Nanobody substitutions against a bacterial aldolase

The target is the bifunctional 2-keto-4-hydroxyglutarate aldolase/2-keto-3-deoxy-6-phosphogluconate aldolase from Bacillota.

Target sequence: MRKEQVIENVMKSGLIVVVRAQSAEEAYRITDACLEGGVKLIEITFTVKGAHHVIEELSKKYDEKDLILGAGTVMDEQTARTAILSGAQYIIAPHLDIPTVTMCHRYRVVAMPGCMTPREISMATEAGVDIVKVFPGEVLGTQFIKAVKGPMPYLNLVVNGGVNENNAKDWIKAGACGVGVGGNITKYAKTGEYHKITATAKQILNSIKEAKEALNG

Starting nanobody, numbered sequentially along the chain: QVQLVESGGGVVQPGRSLRLSCAASGFTHTPDFEGWYRQAPGKQRELVASIVTSDDTTNYADSVKGRFTISRDNSKNTMYLQMNSLKPEDTAVYYCATATIDLEEDTFEMHWGQGTQVTVSS

Co-folded model of the target and the binder:
């Protein structure tokens, strides 16, 4: 999938599910439950054992129209290159690392580096980043989104850290284009309650859609 | 274990000043973020002022910008919030907090103080 299409899908969907799993099998089952809920964007974190194999297997199993697959917890350019080779279509990092961003852009892959200051965000945009990850969201609060979008209204921000089915809409209303949600969706895998993953994902997607419609209306 | 202890709260008249202190102990690493939050009755907790420790970038809520100043004294391991020109709307419990980002685990951890009451009334 081309970089421009990935960006368009992030803006339209507004939800990236962050998959942290104890095994590849758990990662596959979480992914299936999320897709059943209408999720299109999945991030497999490099904290998953054998994450590059999980990414490779998911990229073979699903067509790009059904699953837009990314890699998370990508700390350096070597890991980014490995993830890209495995089939990742976007790269999410907990921090801003210019060599990692450059690696992604060399192959025309979307990079979403984690930033927590206006300076880091400015440096990311100078490096050509199209979507900035604001992390950790719970630490920074929704007023941070408003504060950076004031002087930089052109920013595309995805917020990670502490996002759940109750507050996702507040991030969108504050001006974020999307959110990343991990444990608040995926926690039900530990109890085998995959239907709750599906239901929670649906709830979050609907909440985001309503918030975006309200802003346009 | 990390401990944060606020002090300096009280009851004051509008237009007056208070200085809040947050004494920190038990850190094994310098936190990535230090901040002051407040919560008024029936309201959500909100960020008031913050410092990112790597570059000393400060941020303030619009409602306090120009009136409040966050600062640090590293020799005392203490963070301060100078609150000038206080308004009744500033009445809340004020909390200091720290956050540490674990890049390898792609997680973060927050530590909170117990809170100190600030009441601004005529």
């Amino acid at each position: 999938m081309r970089k421009e299409q990935v960006i368009e899908n992030v803006m339209k969907s507004g939800l990236i599910v962050v998959v942290r799993a104890q095994s590849a099998e758990e990662a596959y089952r979480i992914t299936d439950a999320c897709l059943e809920g209408g999720v299109k964007l999945i991030e497999i974190t490099f904290t998953v054992k054998g994450a590059h194999h999980v990414i490779e297997e998911l990229s073979k199993k699903y067509d790009e129209k059904d699953l837009i697959l990314g890699a998370g917890t990508v700390m350096d350019e070597q890991t980014a290159r490995t993830a890209i080779l495995s089939g990742a279509q976007y790269i999410i990092a907990p921090h801003l690392d210019i060599p990692t961003v450059t690696m992604c852009h060399r192959y025309r892959v979307v990079a979403m580096p984690g930033c927590m200051t206006p300076r880091e965000i400015s440096m990311a945009t100078e490096a050509g980043v199209d979507i900035v990850k604001v992390f950790p969201g719970e630490v920074l609060g929704t007023q941070f989104i408003k504060a950076v979008k004031g002087p930089m209204p052109y920013l595309n921000l995805v917020v990670n850290g502490g996002v759940n089915e109750n507050n996702a809409k507040d991030w969108i209303k504050a001006g974020a284009c999307g959110v990343g949600v991990g444990g608040n969706i995926t926690k039900y895998a530990k109890t085998g309650e995959y239907h709750k993953i599906t239901a929670t994902a649906k709830q979050i997607l609907n909440s985001i859609k309503e918030a975006k419609e309200a802003l346009n209306g | 274990q990390v401990q944060l202890v606020e002090s300096g709260g009280g009851v004051v008249q509008p237009g007056r000043s208070l200085r809040l202190s947050c004494a920190a102990s038990g850190f094994t690493h310098t936190p990535d973020f230090e901040g002051w939050y407040r919560q008024a009755p029936g309201k959500q907790r909100e960020l008031v002022a913050s410092i990112v420790t790597s570059d000393d970038t400060t941020n303030y809520a619009d409602s306090v910008k120009g009136r409040f100043t966050i600062s640090r004294d590293n020799s005392k391991n203490t963070m301060y919030l100078q609150m000038n020109s206080l308004k009744p709307e500033d009445t809340a419990v004020y909390y200091c907090a720290t956050a540490t980002i674990d890049l390898e685990e792609d997680t973060f951890e927050m530590h909170w103080g117990q809170g100190t009451q600030v009441t601004v009334s005529s």

All structures and binding effects here are computed rather than measured, and may be mistaken.

1. What do Phe33Gly in CDR1 and Asp106Arg and Phe108Leu in CDR3 do to the starting nanobody? The mutant ranks about level with it, so the start remains the parent, the best design so far. Gly33 gives up the target's Met116 and Leu140, and Leu108 keeps only the target's Pro136 and Glu138. Arg106 trades a salt bridge with target Lys133 for one with Glu43, while binder Ser50 gains a hydrogen bond to the backbone of target Val139. These gains may offset the lost packing.

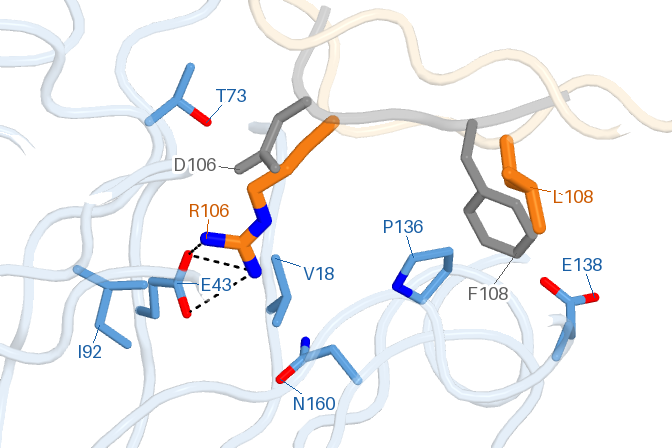
Asp106Arg and Phe108Leu near target Glu43, Thr73, Pro136 and Glu138, with old side chains gray, new ones orange and target residues blue. Throughout, dashed lines are the polar contacts of just the one model drawn; the description keeps to bonds found in a majority of the models.

2. How does the nanobody fare with Phe33Ile in CDR1 plus Ala99Leu and Leu103Phe in CDR3? The combination is predicted to diminish binding greatly, and the parent stays. In the parent, Phe33 and Ala99 both meet target Val139, and Leu103 lies against target Met75, Pro94 and His95. The mutant cannot be placed reliably, so crowding by the larger side chains at 99 or 103 is only a guess.

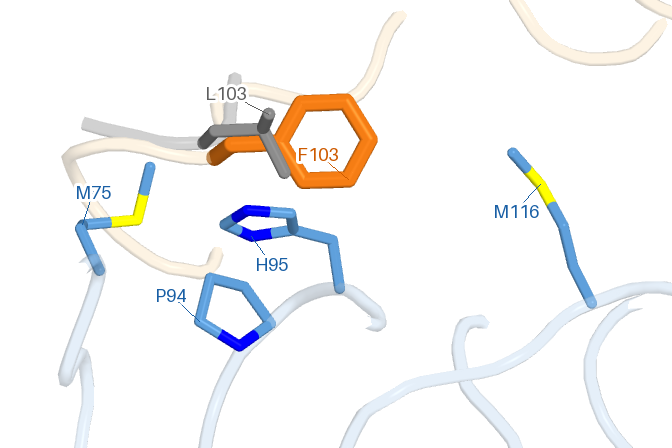
Leu103Phe beside target Met75, Pro94, His95 and Met116.

3. What follows from Ile101Met, Asp106Val and Phe108Gly, all in CDR3? This mutant ranks far lower and is dropped. Its position on the target is uncertain, but valine cannot reproduce the polar bonds of Asp106 to target Thr73 and Lys133, and glycine has nothing to replace the ring that covers target Phe135 and Pro136. Either loss could matter, as could reshaping residue 101 beside target Met116.

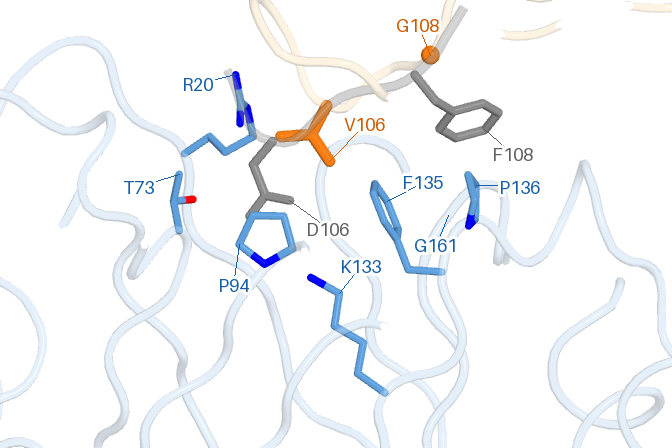
Asp106Val and Phe108Gly laid onto the parent's pose, with target Thr73, Lys133, Phe135 and Pro136.

4. Does Asp106Gln alone make a difference? Predicted binding is essentially unchanged, and the parent is kept. Glutamine replaces the salt bridge to target Lys133 with a hydrogen bond and loses the bonds to Thr73, but it rests against the target's Arg20, Pro94 and Phe135. It also removes a negative charge near target Glu43, so gains and losses plausibly cancel.

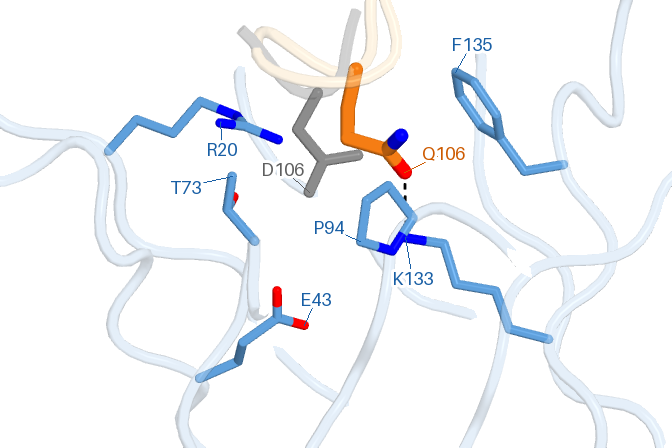
Asp106Gln among target Arg20, Glu43, Thr73, Pro94, Lys133 and Phe135.

5. What happens when Asn59Leu in CDR2 joins Phe108Ser and Met110Trp in CDR3? The set is strongly disfavored by the calculation and is not carried forward. In the parent, Asn59 has no stable contact, while Phe108 and Met110 both touch target Val139. Serine may leave a nonpolar surface uncovered, and tryptophan may be too bulky, but without a dependable model of the complex neither explanation is established.

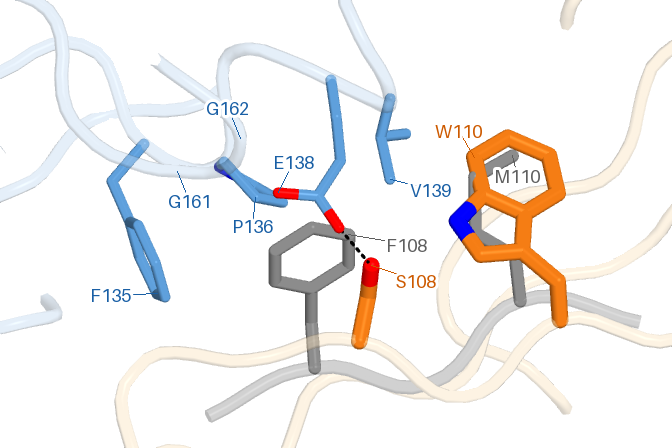
Phe108Ser and Met110Trp with target Phe135, Pro136, Glu138 and Val139.

6. Where does a mutant carrying Asn59Tyr, Glu104Ala and Phe108Pro rank? It ranks much lower than the parent, which stays, and no trustworthy binding arrangement emerges. Of the replaced residues, only Phe108 has substantial contacts, since Glu104 in CDR3 merely grazes target Thr47, Thr73 and Met75. Proline both removes the aromatic ring and constrains the loop's backbone, making it the likeliest cause, though it is not tested alone.

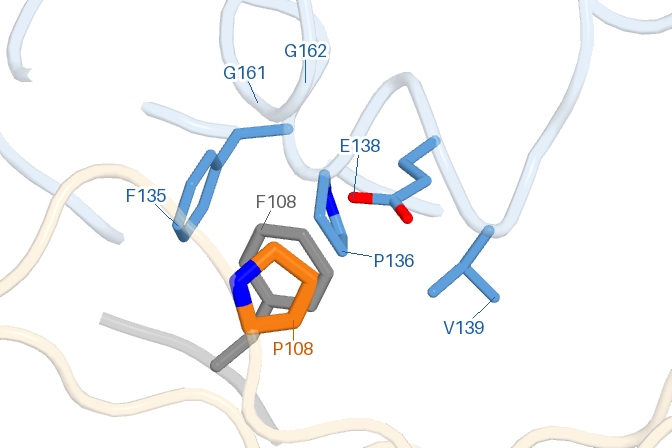
Phe108Pro with target Phe135, Pro136, Glu138, Val139 and Gly161.

7. What is the effect of Phe33Trp in CDR1? It is expected to leave affinity about where it is, so the parent keeps phenylalanine. Tryptophan still meets target Met116 and Val139 but no longer reaches Leu140. The larger ring appears to fit this hydrophobic patch without finding anything more to hold.

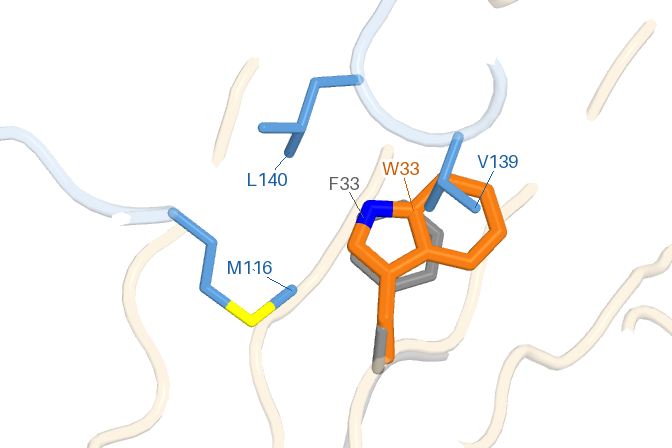
Phe33Trp beside target Met116, Val139 and Leu140.

8. How do Glu34Val in CDR1 and Glu104Ala and Phe108Tyr in CDR3 affect the design? Together they are predicted to boost binding, and this mutant becomes the parent. Tyr108 preserves the ring's contacts with target Phe135, Pro136, Glu138, Val139 and Gly161, and adds hydrogen bonds to Glu138 and the backbone of Gly162. Val34 makes no lasting contact, and Ala104 only brushes the target. The new hydroxyl is an attractive explanation, although removing the negative charges could also contribute.

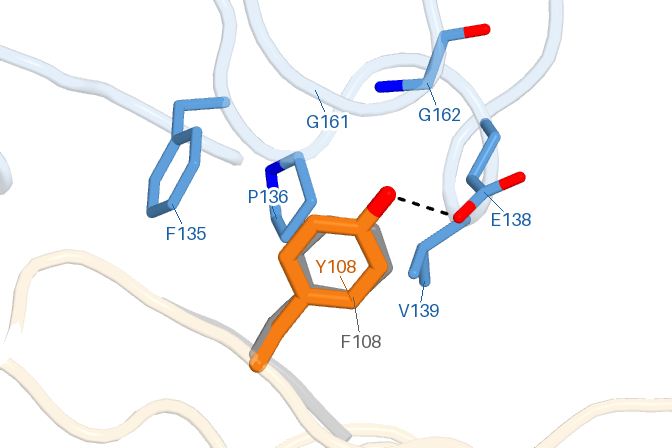
Phe108Tyr among target Phe135, Pro136, Glu138, Val139, Gly161 and Gly162.

9. What comes of adding Asp56Gly in CDR2 along with Leu103Phe and Ala104Leu? The calculation shows no real preference, and the parent stands. Phe103 occupies the same target patch as leucine, formed by Met75, Pro94 and His95. Binder residue 56 has no steady partner before or after, and 104 remains peripheral, so the added bulk seems to buy nothing.

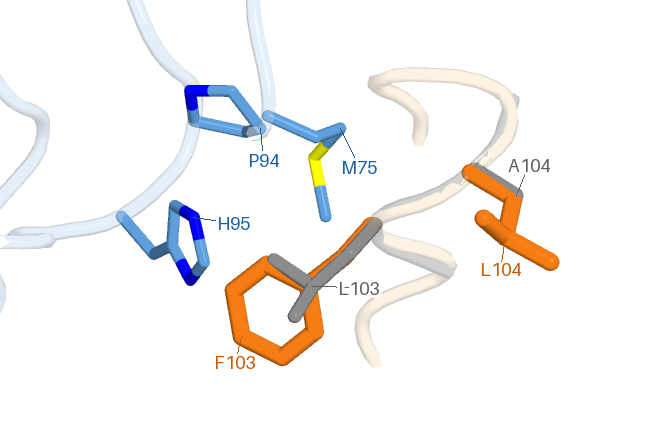
Leu103Phe and Ala104Leu near target Met75, Pro94 and His95.

10. Does lengthening an acidic side chain through Asp106Glu matter? The substitution is expected to enhance affinity and is carried forward. Glutamate retains the salt bridge to target Lys133 and the hydrogen bond to Thr73, and it still lies near target Glu43. Its packing shifts from Thr73 to the target's Pro94 and Phe135. Gln106 reaches those residues too without a predicted gain, which suggests that the benefit requires both the reach and the retained polar bonds.

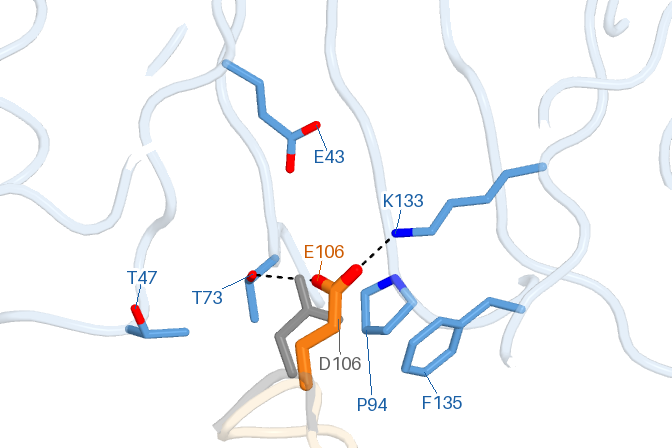
Asp106Glu with target Glu43, Thr73, Pro94, Lys133 and Phe135.

11. How does the new parent respond to Val52Trp in CDR2 with Leu103Phe and Glu105Asp in CDR3? These substitutions are expected to hurt, and none is kept. Trp52 holds target Met116 but loses Thr117, while Phe103 leaves target Met75 and His95 and meets Met116. Binder Phe33 and Ile101 both lose Met116, whereas Asp105 preserves the bonds to target Arg20. Since Phe103 is tolerated in mutant 9, the tryptophan, alone or together with it, may be displacing its neighbors.

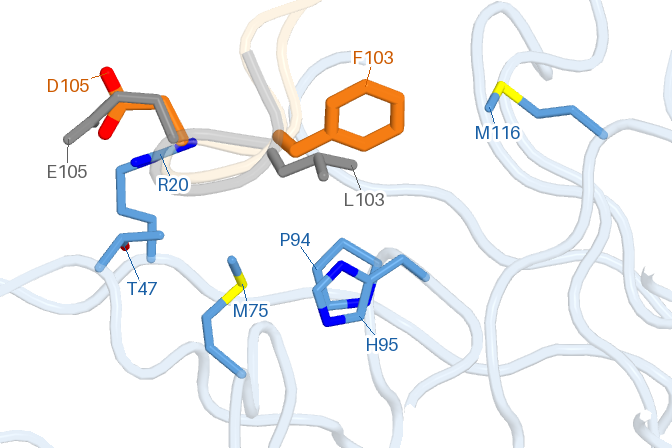
Leu103Phe and Glu105Asp with target Arg20, Met75, Pro94, His95 and Met116.

12. What results from Thr57Tyr in CDR2 combined with Ala104Gly and Glu106Asp? The mutant ranks higher and takes over as parent. Where threonine touches only target Thr117, Tyr57 extends to Pro118 and Phe144 as well, and binder Asp55 gains a hydrogen bond to Thr117. Gly104 stays at the margin, and Asp106 keeps the salt bridge to target Lys133 while giving up Pro94 and Phe135. Because glutamate is preferred at 106 in mutant 10, the tyrosine's broader contact is the likeliest source of the gain, though it is not isolated.

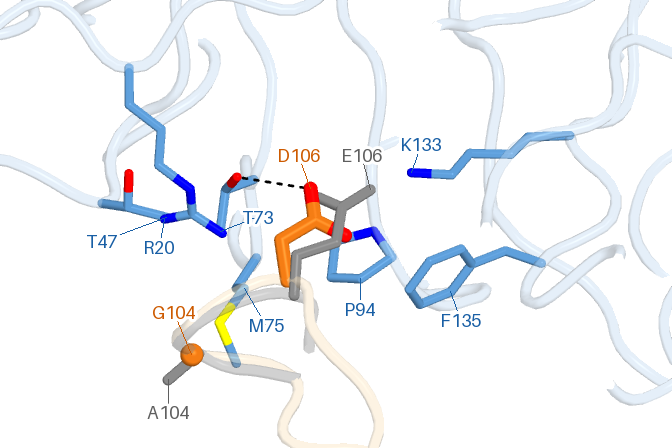
Glu106Asp and Ala104Gly near target Thr47, Thr73, Met75 and Lys133.

13. What does Tyr108Arg do on its own? It is expected to reduce affinity sharply, so tyrosine stays. Arginine forms a salt bridge with target Glu138 and still touches Pro136, but it loses the target's Phe135, Val139 and Gly161, along with the hydrogen bond to Gly162. A flexible, charged side chain apparently cannot replace a flat ring on this largely nonpolar surface, even with an opposite charge available.

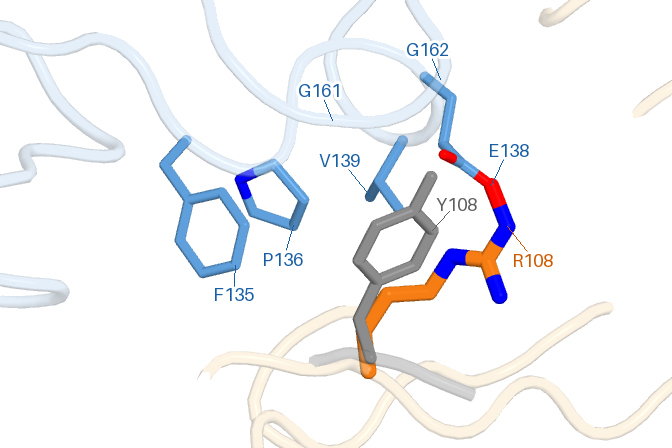
Tyr108Arg among target Phe135, Pro136, Glu138, Val139, Gly161 and Gly162.

14. How does a mutant with Asp32Tyr in CDR1, Ile101Val and Tyr108Ser compare with the parent? It is heavily disfavored by the calculation and is set aside. Tyr32 makes fuller contact with target Met116, while Val101 exchanges Met116 for Phe135. Ser108 retains only target Pro136, and the binder's framework Tyr37 loses its hydrogen bond to the backbone of target Val139. Loss of the ring at 108 probably weighs most, in line with mutant 13, but the other substitutions may share the cost.

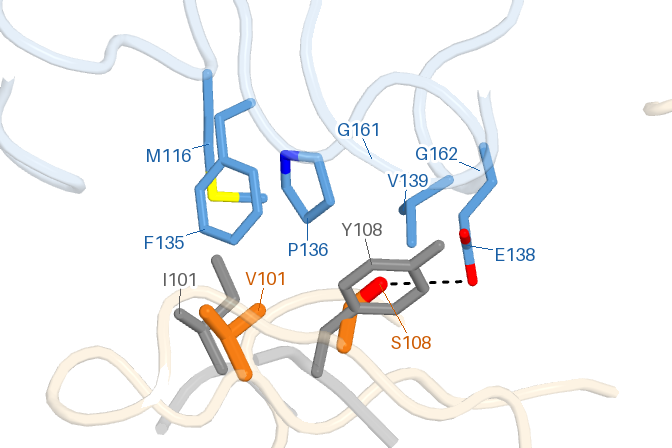
Tyr108Ser and Ile101Val with target Met116, Phe135, Pro136, Glu138 and Val139.

15. What is the outcome of Tyr57Asn, Ile101Leu and Asp106Glu together? They are predicted to diminish binding, and the parent is retained. Asn57 touches target Thr117 but falls short of Pro118 and Phe144. Leu101 keeps the target's Met116 and Pro136, and Glu106 regains its Pro94 and Phe135. As Asp106Glu alone is favored in mutant 10, the missing ring at 57 is the likelier cause, though leucine's different branching could also count.

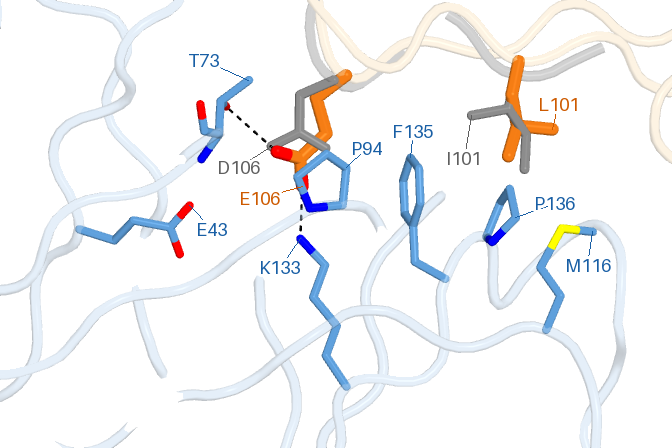
Asp106Glu and Ile101Leu near target Thr73, Pro94, Met116, Lys133, Phe135 and Pro136.

The best design overall is mutant 12, which ranks far higher than the start and has a confidently predicted interface. It differs from the start by Glu34Val, Thr57Tyr, Glu104Gly and Phe108Tyr.

Its sequence: QVQLVESGGGVVQPGRSLRLSCAASGFTHTPDFVGWYRQAPGKQRELVASIVTSDDYTNYADSVKGRFTISRDNSKNTMYLQMNSLKPEDTAVYYCATATIDLGEDTYEMHWGQGTQVTVSS

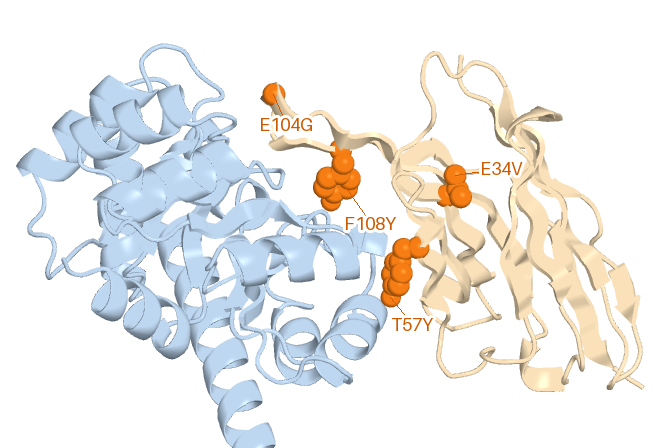
The whole final complex, with the target pale blue, the binder pale orange and side chains that differ from the start as orange spheres.

Against this target, the predictions favor tyrosine at binder position 108, where the ring covers the target's Phe135, Pro136 and Val139 and the hydroxyl can bond to Glu138 and Gly162. They also favor designs with tyrosine at 57, reaching target Pro118 and Phe144. At 106, an acidic side chain pairs with target Lys133 and bonds to Thr73. Glutamate ranks higher in the direct comparison, although the best design carries aspartate and glutamine is tolerated.

Around these positions, the modelled interface rests on nonpolar binder residues at 33, 52, 99, 101 and 110, spread across the target's Met116, Pro136 and Val139, and on Leu103 against target Met75, Pro94 and His95. Binder Tyr37 and Glu105 add polar links to the target's Val139 backbone and Arg20, respectively. Position 104 needs no side chain.

The predictions argue against arginine at 108 and, on the evidence of combined substitutions, against glycine, serine or proline there. Extra bulk at 33, 103 or 104 brings no predicted gain, and larger residues at 52, 99 and 110 appear only in disfavored combinations, so they call for caution.